The target is the autoproteolytic subunit of translesion error-prone DNA polymerase V: MDFRKNQNHSFSSKLNLDRVYPFINSVRAGFPSPANEYLEGVINPLDLLLKNPDSSFFARVLGDSMKDVFVRNDDLLIIDRSLEPRNGNVVVCTLGGTFLTKILRVEGKKWTLVSGNPNYPPIPITRENEFELWGVGAWSCHNLLGGGWGGVRSR

The starting design is a 65-residue minibinder: MRRIELGGGLVEVTEDPEGDVTIIIQFSPDDIRVFYFTREAWRRLPPDERERLVESAVRTLAAHQ

The predicted pose of the binder on its target:
Amino acid sequence: MDFRKNQNHSFSSKLNLDRVYPFINSVRAGFPSPANEYLEGVINPLDLLLKNPDSSFFARVLGDSMKDVFVRNDDLLIIDRSLEPRNGNVVVCTLGGTFLTKILRVEGKKWTLVSGNPNYPPIPITRENEFELWGVGAWSCHNLLGGGWGGVRSR
Amino acid sequence: MRRIELGGGLVEVTEDPEGDVTIIIQFSPDDIRVFYFTREAWRRLPPDERERLVESAVRTLAAHQ
Repeated sequence: MDFRKNQNHSFSSKLNLDRVYPFINSVRAGFPSPANEYLEGVINPLDLLLKNPDSSFFARVLGDSMKDVFVRNDDLLIIDRSLEPRNGNVVVCTLGGTFLTKILRVEGKKWTLVSGNPNYPPIPITRENEFELWGVGAWSCHNLLGGGWGGVRSR
Repeated sequence: MRRIELGGGLVEVTEDPEGDVTIIIQFSPDDIRVFYFTREAWRRLPPDERERLVESAVRTLAAHQ
């Protein structure tokens, strides 16, 4: 028995995880393109979110630490360890051996961790604060039905 | 499973039968951090990085206290 299938035992979602779907590549904000441009290819949705699954991990925060900016409390973060960090990326890292999730600001050779919350001032990355990158946030997934990750258990 | 309790908080590292790893940093019942690695992602971490991850989880809990 697969424990992941039996957590209230409805892991067999209605969605076939190996199934591909038409990729809507040319849809503009809320309006589908003409039908022949509408179907430019196919996608398994997991391939969109997990481009590098063997180099990726997931993070979830319940509480106040990530509520600012574009990462909401209890969102699912998909973190890709294979990506090179760029200006504006959300990063999971450690400073002095403790985890932070922040927005990376890159200005030439100067790297700064920012949050956008005025109660959390920018933190310049220096040799002294023992910065270690753990990965770049590729996706932040927000459950619009509430309850965060809990939706996969409900049947 | 590794479980470290500190000042009313908890770090827990569990491996499920599929080899997937969950790391929980629980500061309080309503304030948690979760990291989840598939078996393949966990196996790509060198053993010293796995230990640093767990150590950093414990330090993160301690710094919150």

The site centres on a target strand running through F57 to L62, which pairs with binder strand 4 through backbone hydrogen bonds. Binder helix 1 sits by target D54, while helix 2 reaches target R81, G97, F99, E132 and W134. Every structure and binding effect described here is computed, not measured. Below, residues are the binder's unless marked as the target's.

## Design 1: R44A

Q: R44, in helix 1, forms a salt bridge with target D54. I need a binder at least as good as the start. Does R44A clear that bar?

A: Yes, it is predicted to match it. Alanine only grazes target D54, so this bridge seems dispensable. The start remains the best design so far.

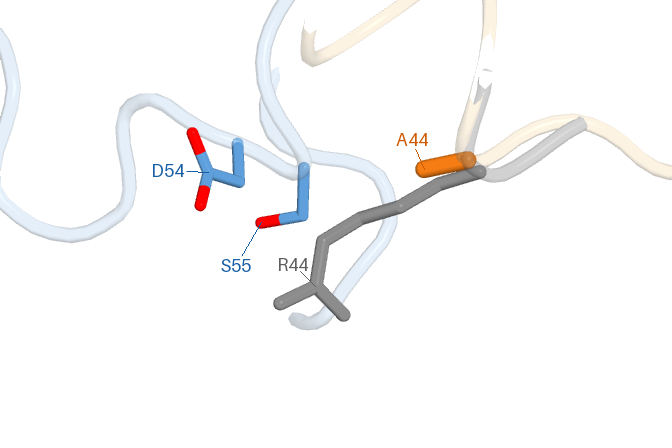
R44A beside target D54 and S55, with the old side chain gray, the new one orange and target residues blue. Here and below, any dashes link polar atoms that lie close in one sampled model; the discussion ignores those that don't recur across predictions.

## Design 2: F37E and T38F

Q: F37, in strand 4, rests on target F57, and loop residue T38 brushes target P53. With F37E and T38F, would the binder hold on more firmly?

A: No, far less firmly, by prediction. No reliable pose emerges, so the new contacts are unknown. A charge replacing a ring in a hydrophobic contact is a plausible cause, though T38F may contribute.

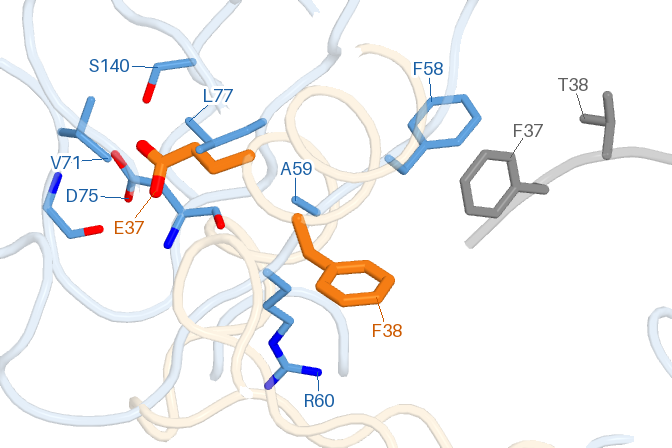
F37E and T38F laid onto the earlier design's pose, with target F58, A59 and R60.

## Design 3: E40R

Q: E40, in helix 1, lies against target D54, another negative charge. Can I order E40R without worrying about losing binding?

A: Yes, binding is expected to improve. Arginine forms a salt bridge with target D54, probably turning repulsion into attraction. E40R is carried forward.

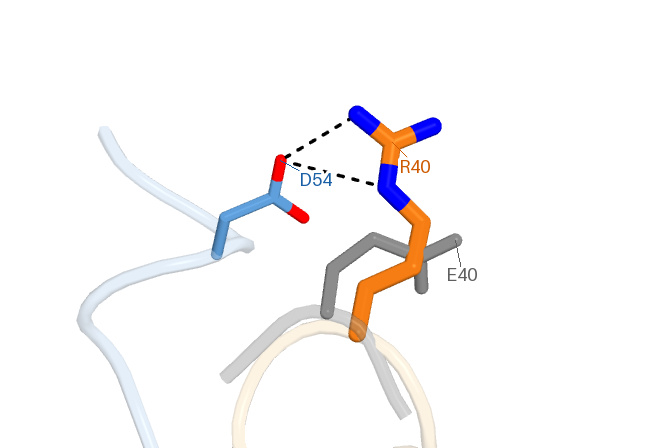
E40R beside target D54.

## Design 4: T22I and S56L

Q: T22, in strand 3, has no lasting target contact. S56, in helix 2, hydrogen-bonds to the backbone of target G97 and touches target F99. Good or bad for binding: T22I with S56L?

A: Very bad, by prediction. I22 grazes target R153, and L56 meets target T94, G97, F99 and W134 but loses the hydrogen bond. That loss or crowding could be responsible, as could T22I.

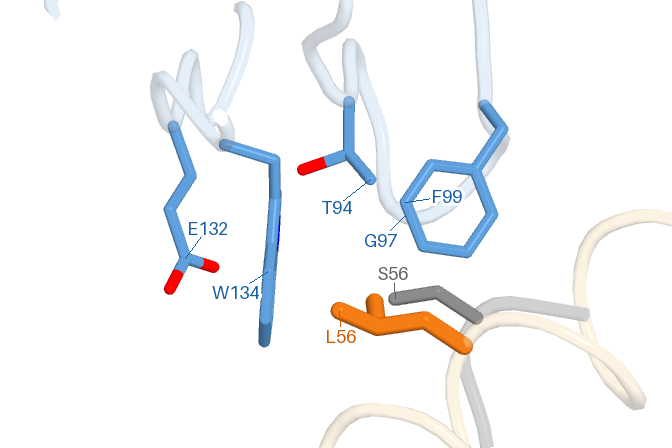
S56L among target T94, G97, F99 and W134.

## Design 5: I32F

Q: I32, in strand 4, packs against target L62 and pairs with its backbone. Briefly: I32F and binding?

A: It impairs predicted binding. Phenylalanine keeps both interactions and also reaches target R60, so the contacts do not explain the drop.

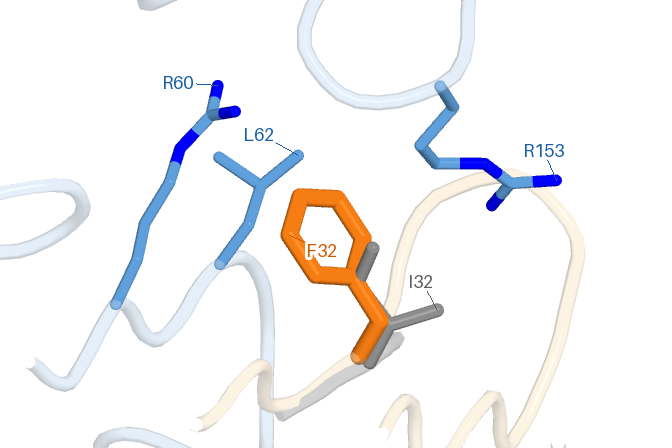
I32F near target R60, L62 and R153.

## Design 6: F35Y and L53V

Q: F35, in strand 4, nestles among target F57, A59 and F99. L53, in helix 2, touches target F99 and W134. Does F35Y with L53V at least equal the best design so far?

A: No, it is predicted to fall far short. Y35 keeps the same partners, while V53 loses target F99. Burying a hydroxyl, thinning the hydrophobic packing, or both could be costly.

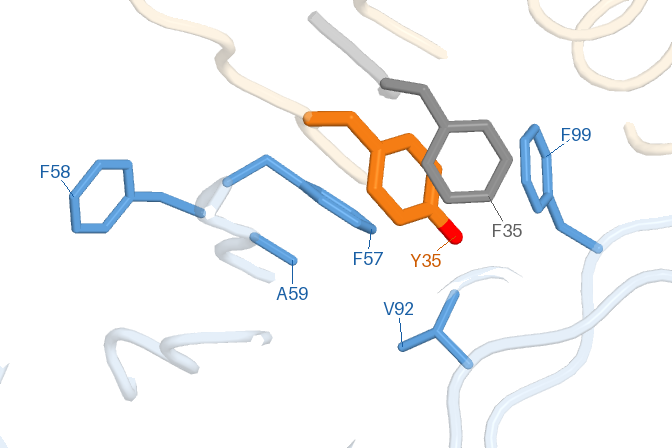
F35Y among target F57, A59 and F99.

## Design 7: F35V and Y36F

Q: F35 touches target F57, A59 and F99, and its neighbour Y36 pairs with and leans on target F58. Would F35V with Y36F grip the target more firmly?

A: No, less firmly in the model. F36 keeps tyrosine's contacts, but V35 retains only target F57, making lost packing at 35 the likelier cause.

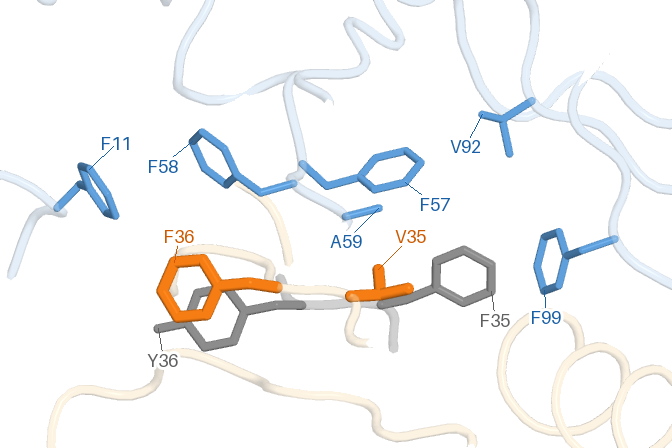
F35V and Y36F with target F57, F58, A59 and F99.

## Design 8: E49I and R52N

Q: In helix 2, E49 forms a salt bridge with target R81, and R52 another with target E132. Can I safely order E49I with R52N?

A: No, predicted binding drops sharply, and the binder cannot be placed with confidence. Neither new side chain is charged, which suggests that at least one bridge matters.

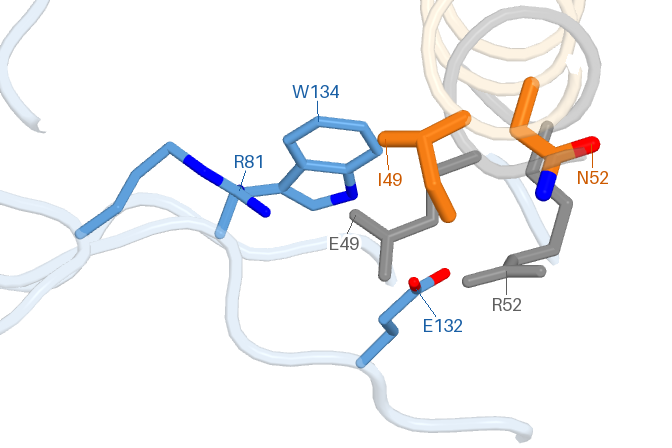
E49I and R52N with target R81, E132 and W134.

## Design 9: T22L

Q: T22 has no regular partner on the target. Good or bad for binding: T22L alone?

A: Very bad, in the model. Leucine gains a contact with target V152, which does not explain the loss. The result does warn against blaming S56L alone for design 4.

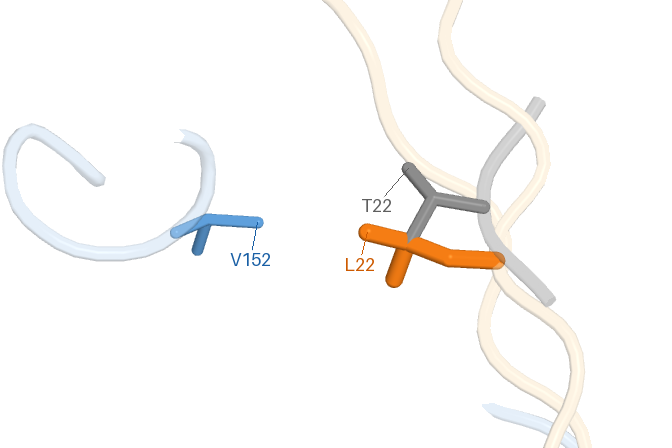
T22L beside target V152.

## Design 10: F35A

Q: The F35 ring spans target F57, A59 and F99. Briefly: F35A and binding?

A: It impairs computed binding. Alanine just skims target F58 and A59, probably leaving the hydrophobic patch underfilled.

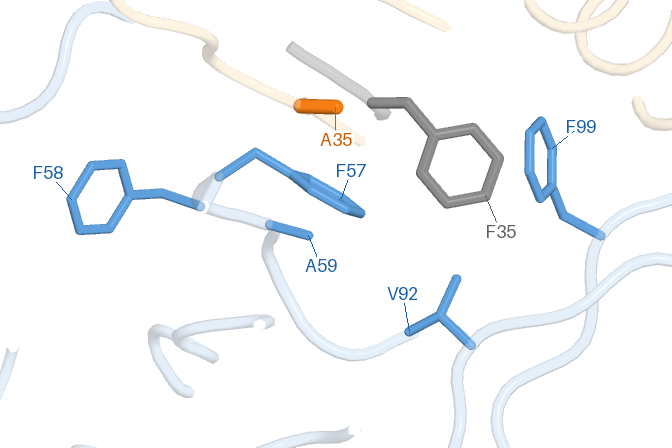
F35A with target F57, F58, A59 and F99.

## Design 11: I32K and A57S

Q: I32 lies on target L62, and A57, in helix 2, brushes target F99. Does I32K with A57S meet the bar set by the best design so far?

A: Yes, and it is predicted to surpass it. Both positions keep their contacts, leaving the gain unexplained and neither edit singled out. Both are carried forward with E40R.

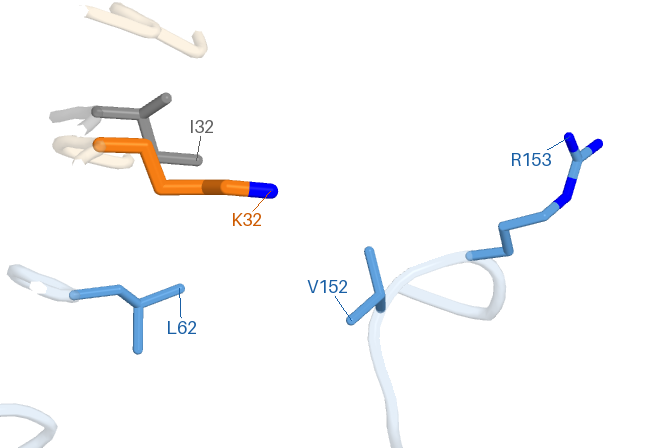
I32K near target L62, V152 and R153.

## Design 12: K32I and A63R

Q: K32 sits against target L62, and A63, in helix 2, grazes target T98. Would K32I with A63R hold the target more firmly?

A: No, the modelled hold is weaker. I32 keeps the same contacts, and R63 settles onto target T98. This fits a preference for lysine over isoleucine at 32, but A63R could also be responsible.

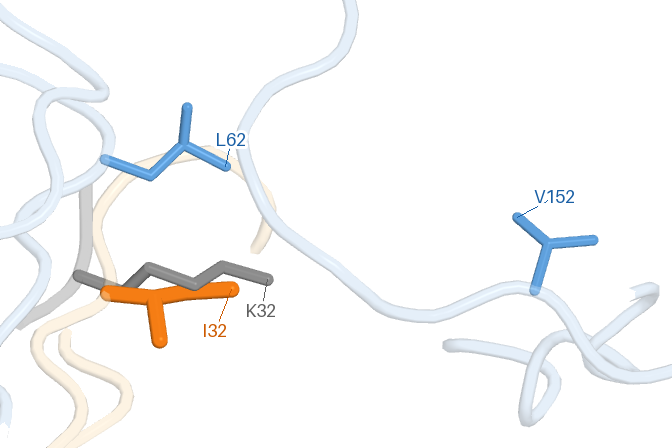
K32I near target L62 and V152.

## Design 13: F27L and D31E

Q: F27, in strand 3, skims target S65. D31, in strand 4, hydrogen-bonds to that serine and touches target G63. Can I order F27L with D31E without losing binding?

A: Yes, binding is expected to hold steady. L27 has no lasting contact and E31 keeps only target G63, while D20 gains a salt bridge with target K14. The lost hydrogen bonds may be minor or offset. Neither edit is kept.

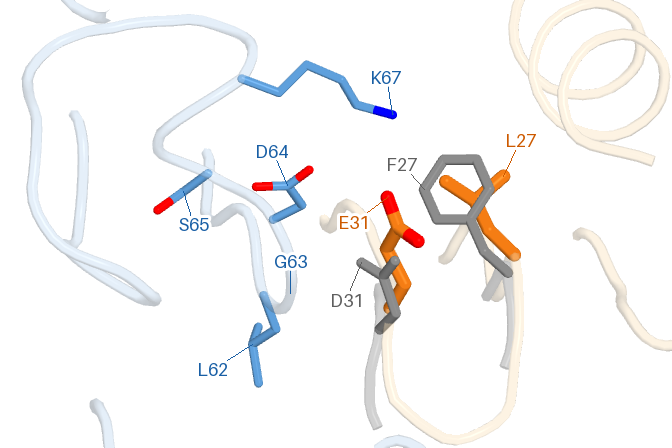
D31E and F27L near target G63, D64 and S65.

## Design 14: R33L and V34I

Q: In strand 4, R33 lightly brushes several target residues, including V61, M66 and F99, and V34 pairs with the backbone of target R60. Good or bad for binding: R33L with V34I?

A: Good, by prediction. L33 packs against target M66, I34 keeps the backbone bond, and R52 adds packing on target E132. Leucine plausibly suits these nonpolar surroundings better than arginine, though V34I may share the credit. Both are carried forward.

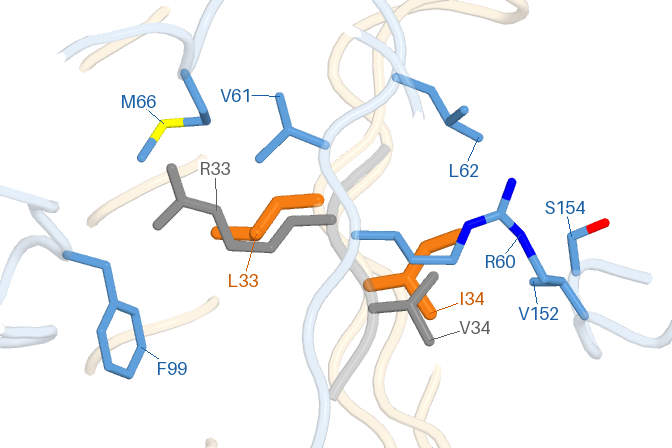
R33L and V34I with target R60, V61, M66 and F99.

## Design 15: F35I

Q: F35 still contacts target F57, A59 and F99. Briefly: F35I and binding?

A: Little or no predicted effect. Isoleucine holds target F57 and F99, and I25 and L33 now also reach target F99. A large aliphatic residue may suffice with such help from its neighbours. The best design so far keeps F35.

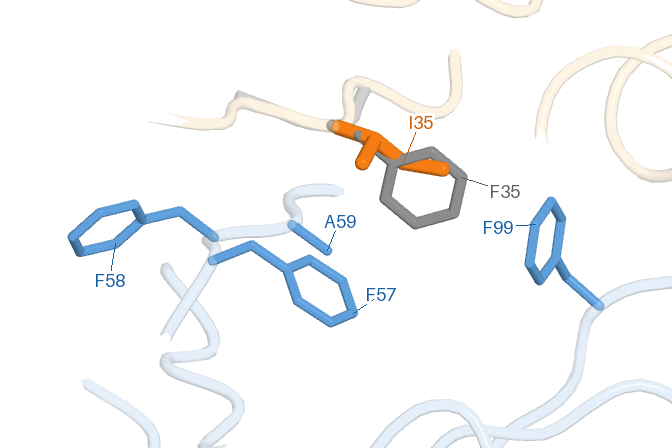
F35I among target F57, A59 and F99.

## Design 16: E18I and L33K

Q: Loop residue E18 now has no stable target contact, and L33 rests on target M66. Does E18I with L33K at least match the best design so far?

A: No, it is predicted to fall short. I18 gains no partner, K33 trades target M66 for target V61, and F27 loses its packing on target S65 and M66. Returning a charge to 33 is the likelier cause, though it is not tested alone.

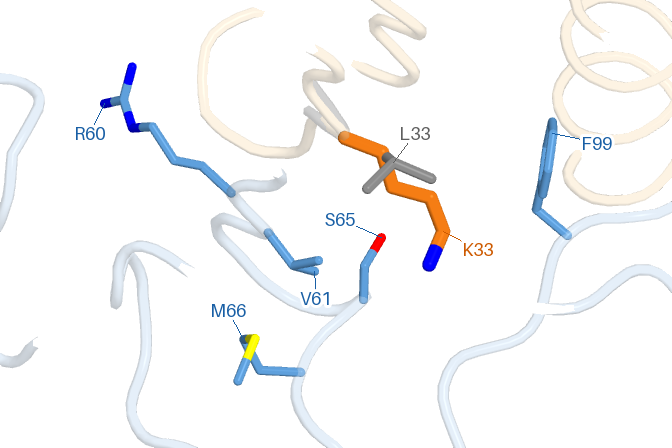
L33K near target V61, S65 and M66.

## Design 17: E18D and K32R

Q: E18 lacks a steady partner, while K32 pairs with and lies along target L62. Would E18D with K32R hold on more firmly?

A: No, about as firmly, by prediction. Both edits preserve charge and contacts, which probably explains the tie. Neither is kept.

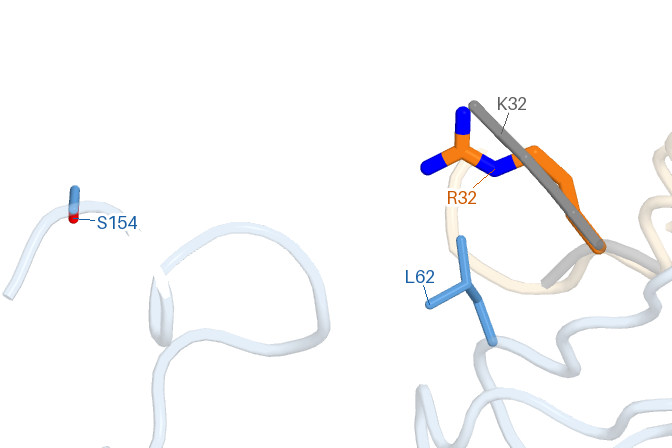
K32R near target L62 and S154.

## What this target wants

The best overall is design 14, which carries I32K, R33L, V34I, E40R and A57S. It has a confidently modelled interface and is predicted to bind far better than the start.

Its sequence is: MRRIELGGGLVEVTEDPEGDVTIIIQFSPDDKLIFYFTRRAWRRLPPDERERLVESSVRTLAAHQ

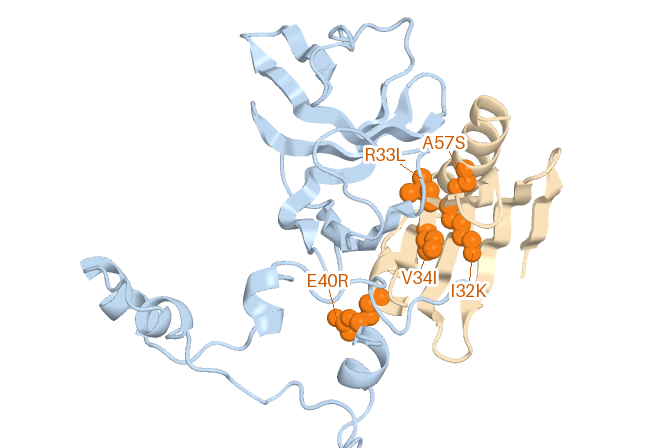
The whole final complex, with the target pale blue, the binder pale orange and side chains that differ from the start as orange spheres.

The predictions favor a strand whose positions 32, 34 and 36 pair with the backbone of target L62, R60 and F58. Between and beside them, they favor hydrophobic side chains: leucine at 33 against target M66, phenylalanine or isoleucine at 35 against target F57 and F99, and phenylalanine at 37 against target F57. Designs with lysine or arginine at 32 fare best.

Around this core, they favor complementary charges, most clearly R40 opposite target D54. Paired edits also argue for keeping E49 opposite target R81, R52 opposite target E132, L53 on target F99 and W134, and S56 bonded to target G97.

The predictions argue against alanine at 35, phenylalanine at 32 and leucine at 22, and less certainly against valine or tyrosine at 35 and a charge at 33 or 37. Extra contacts alone are a poor guide, since several designs gain them and still lose predicted binding.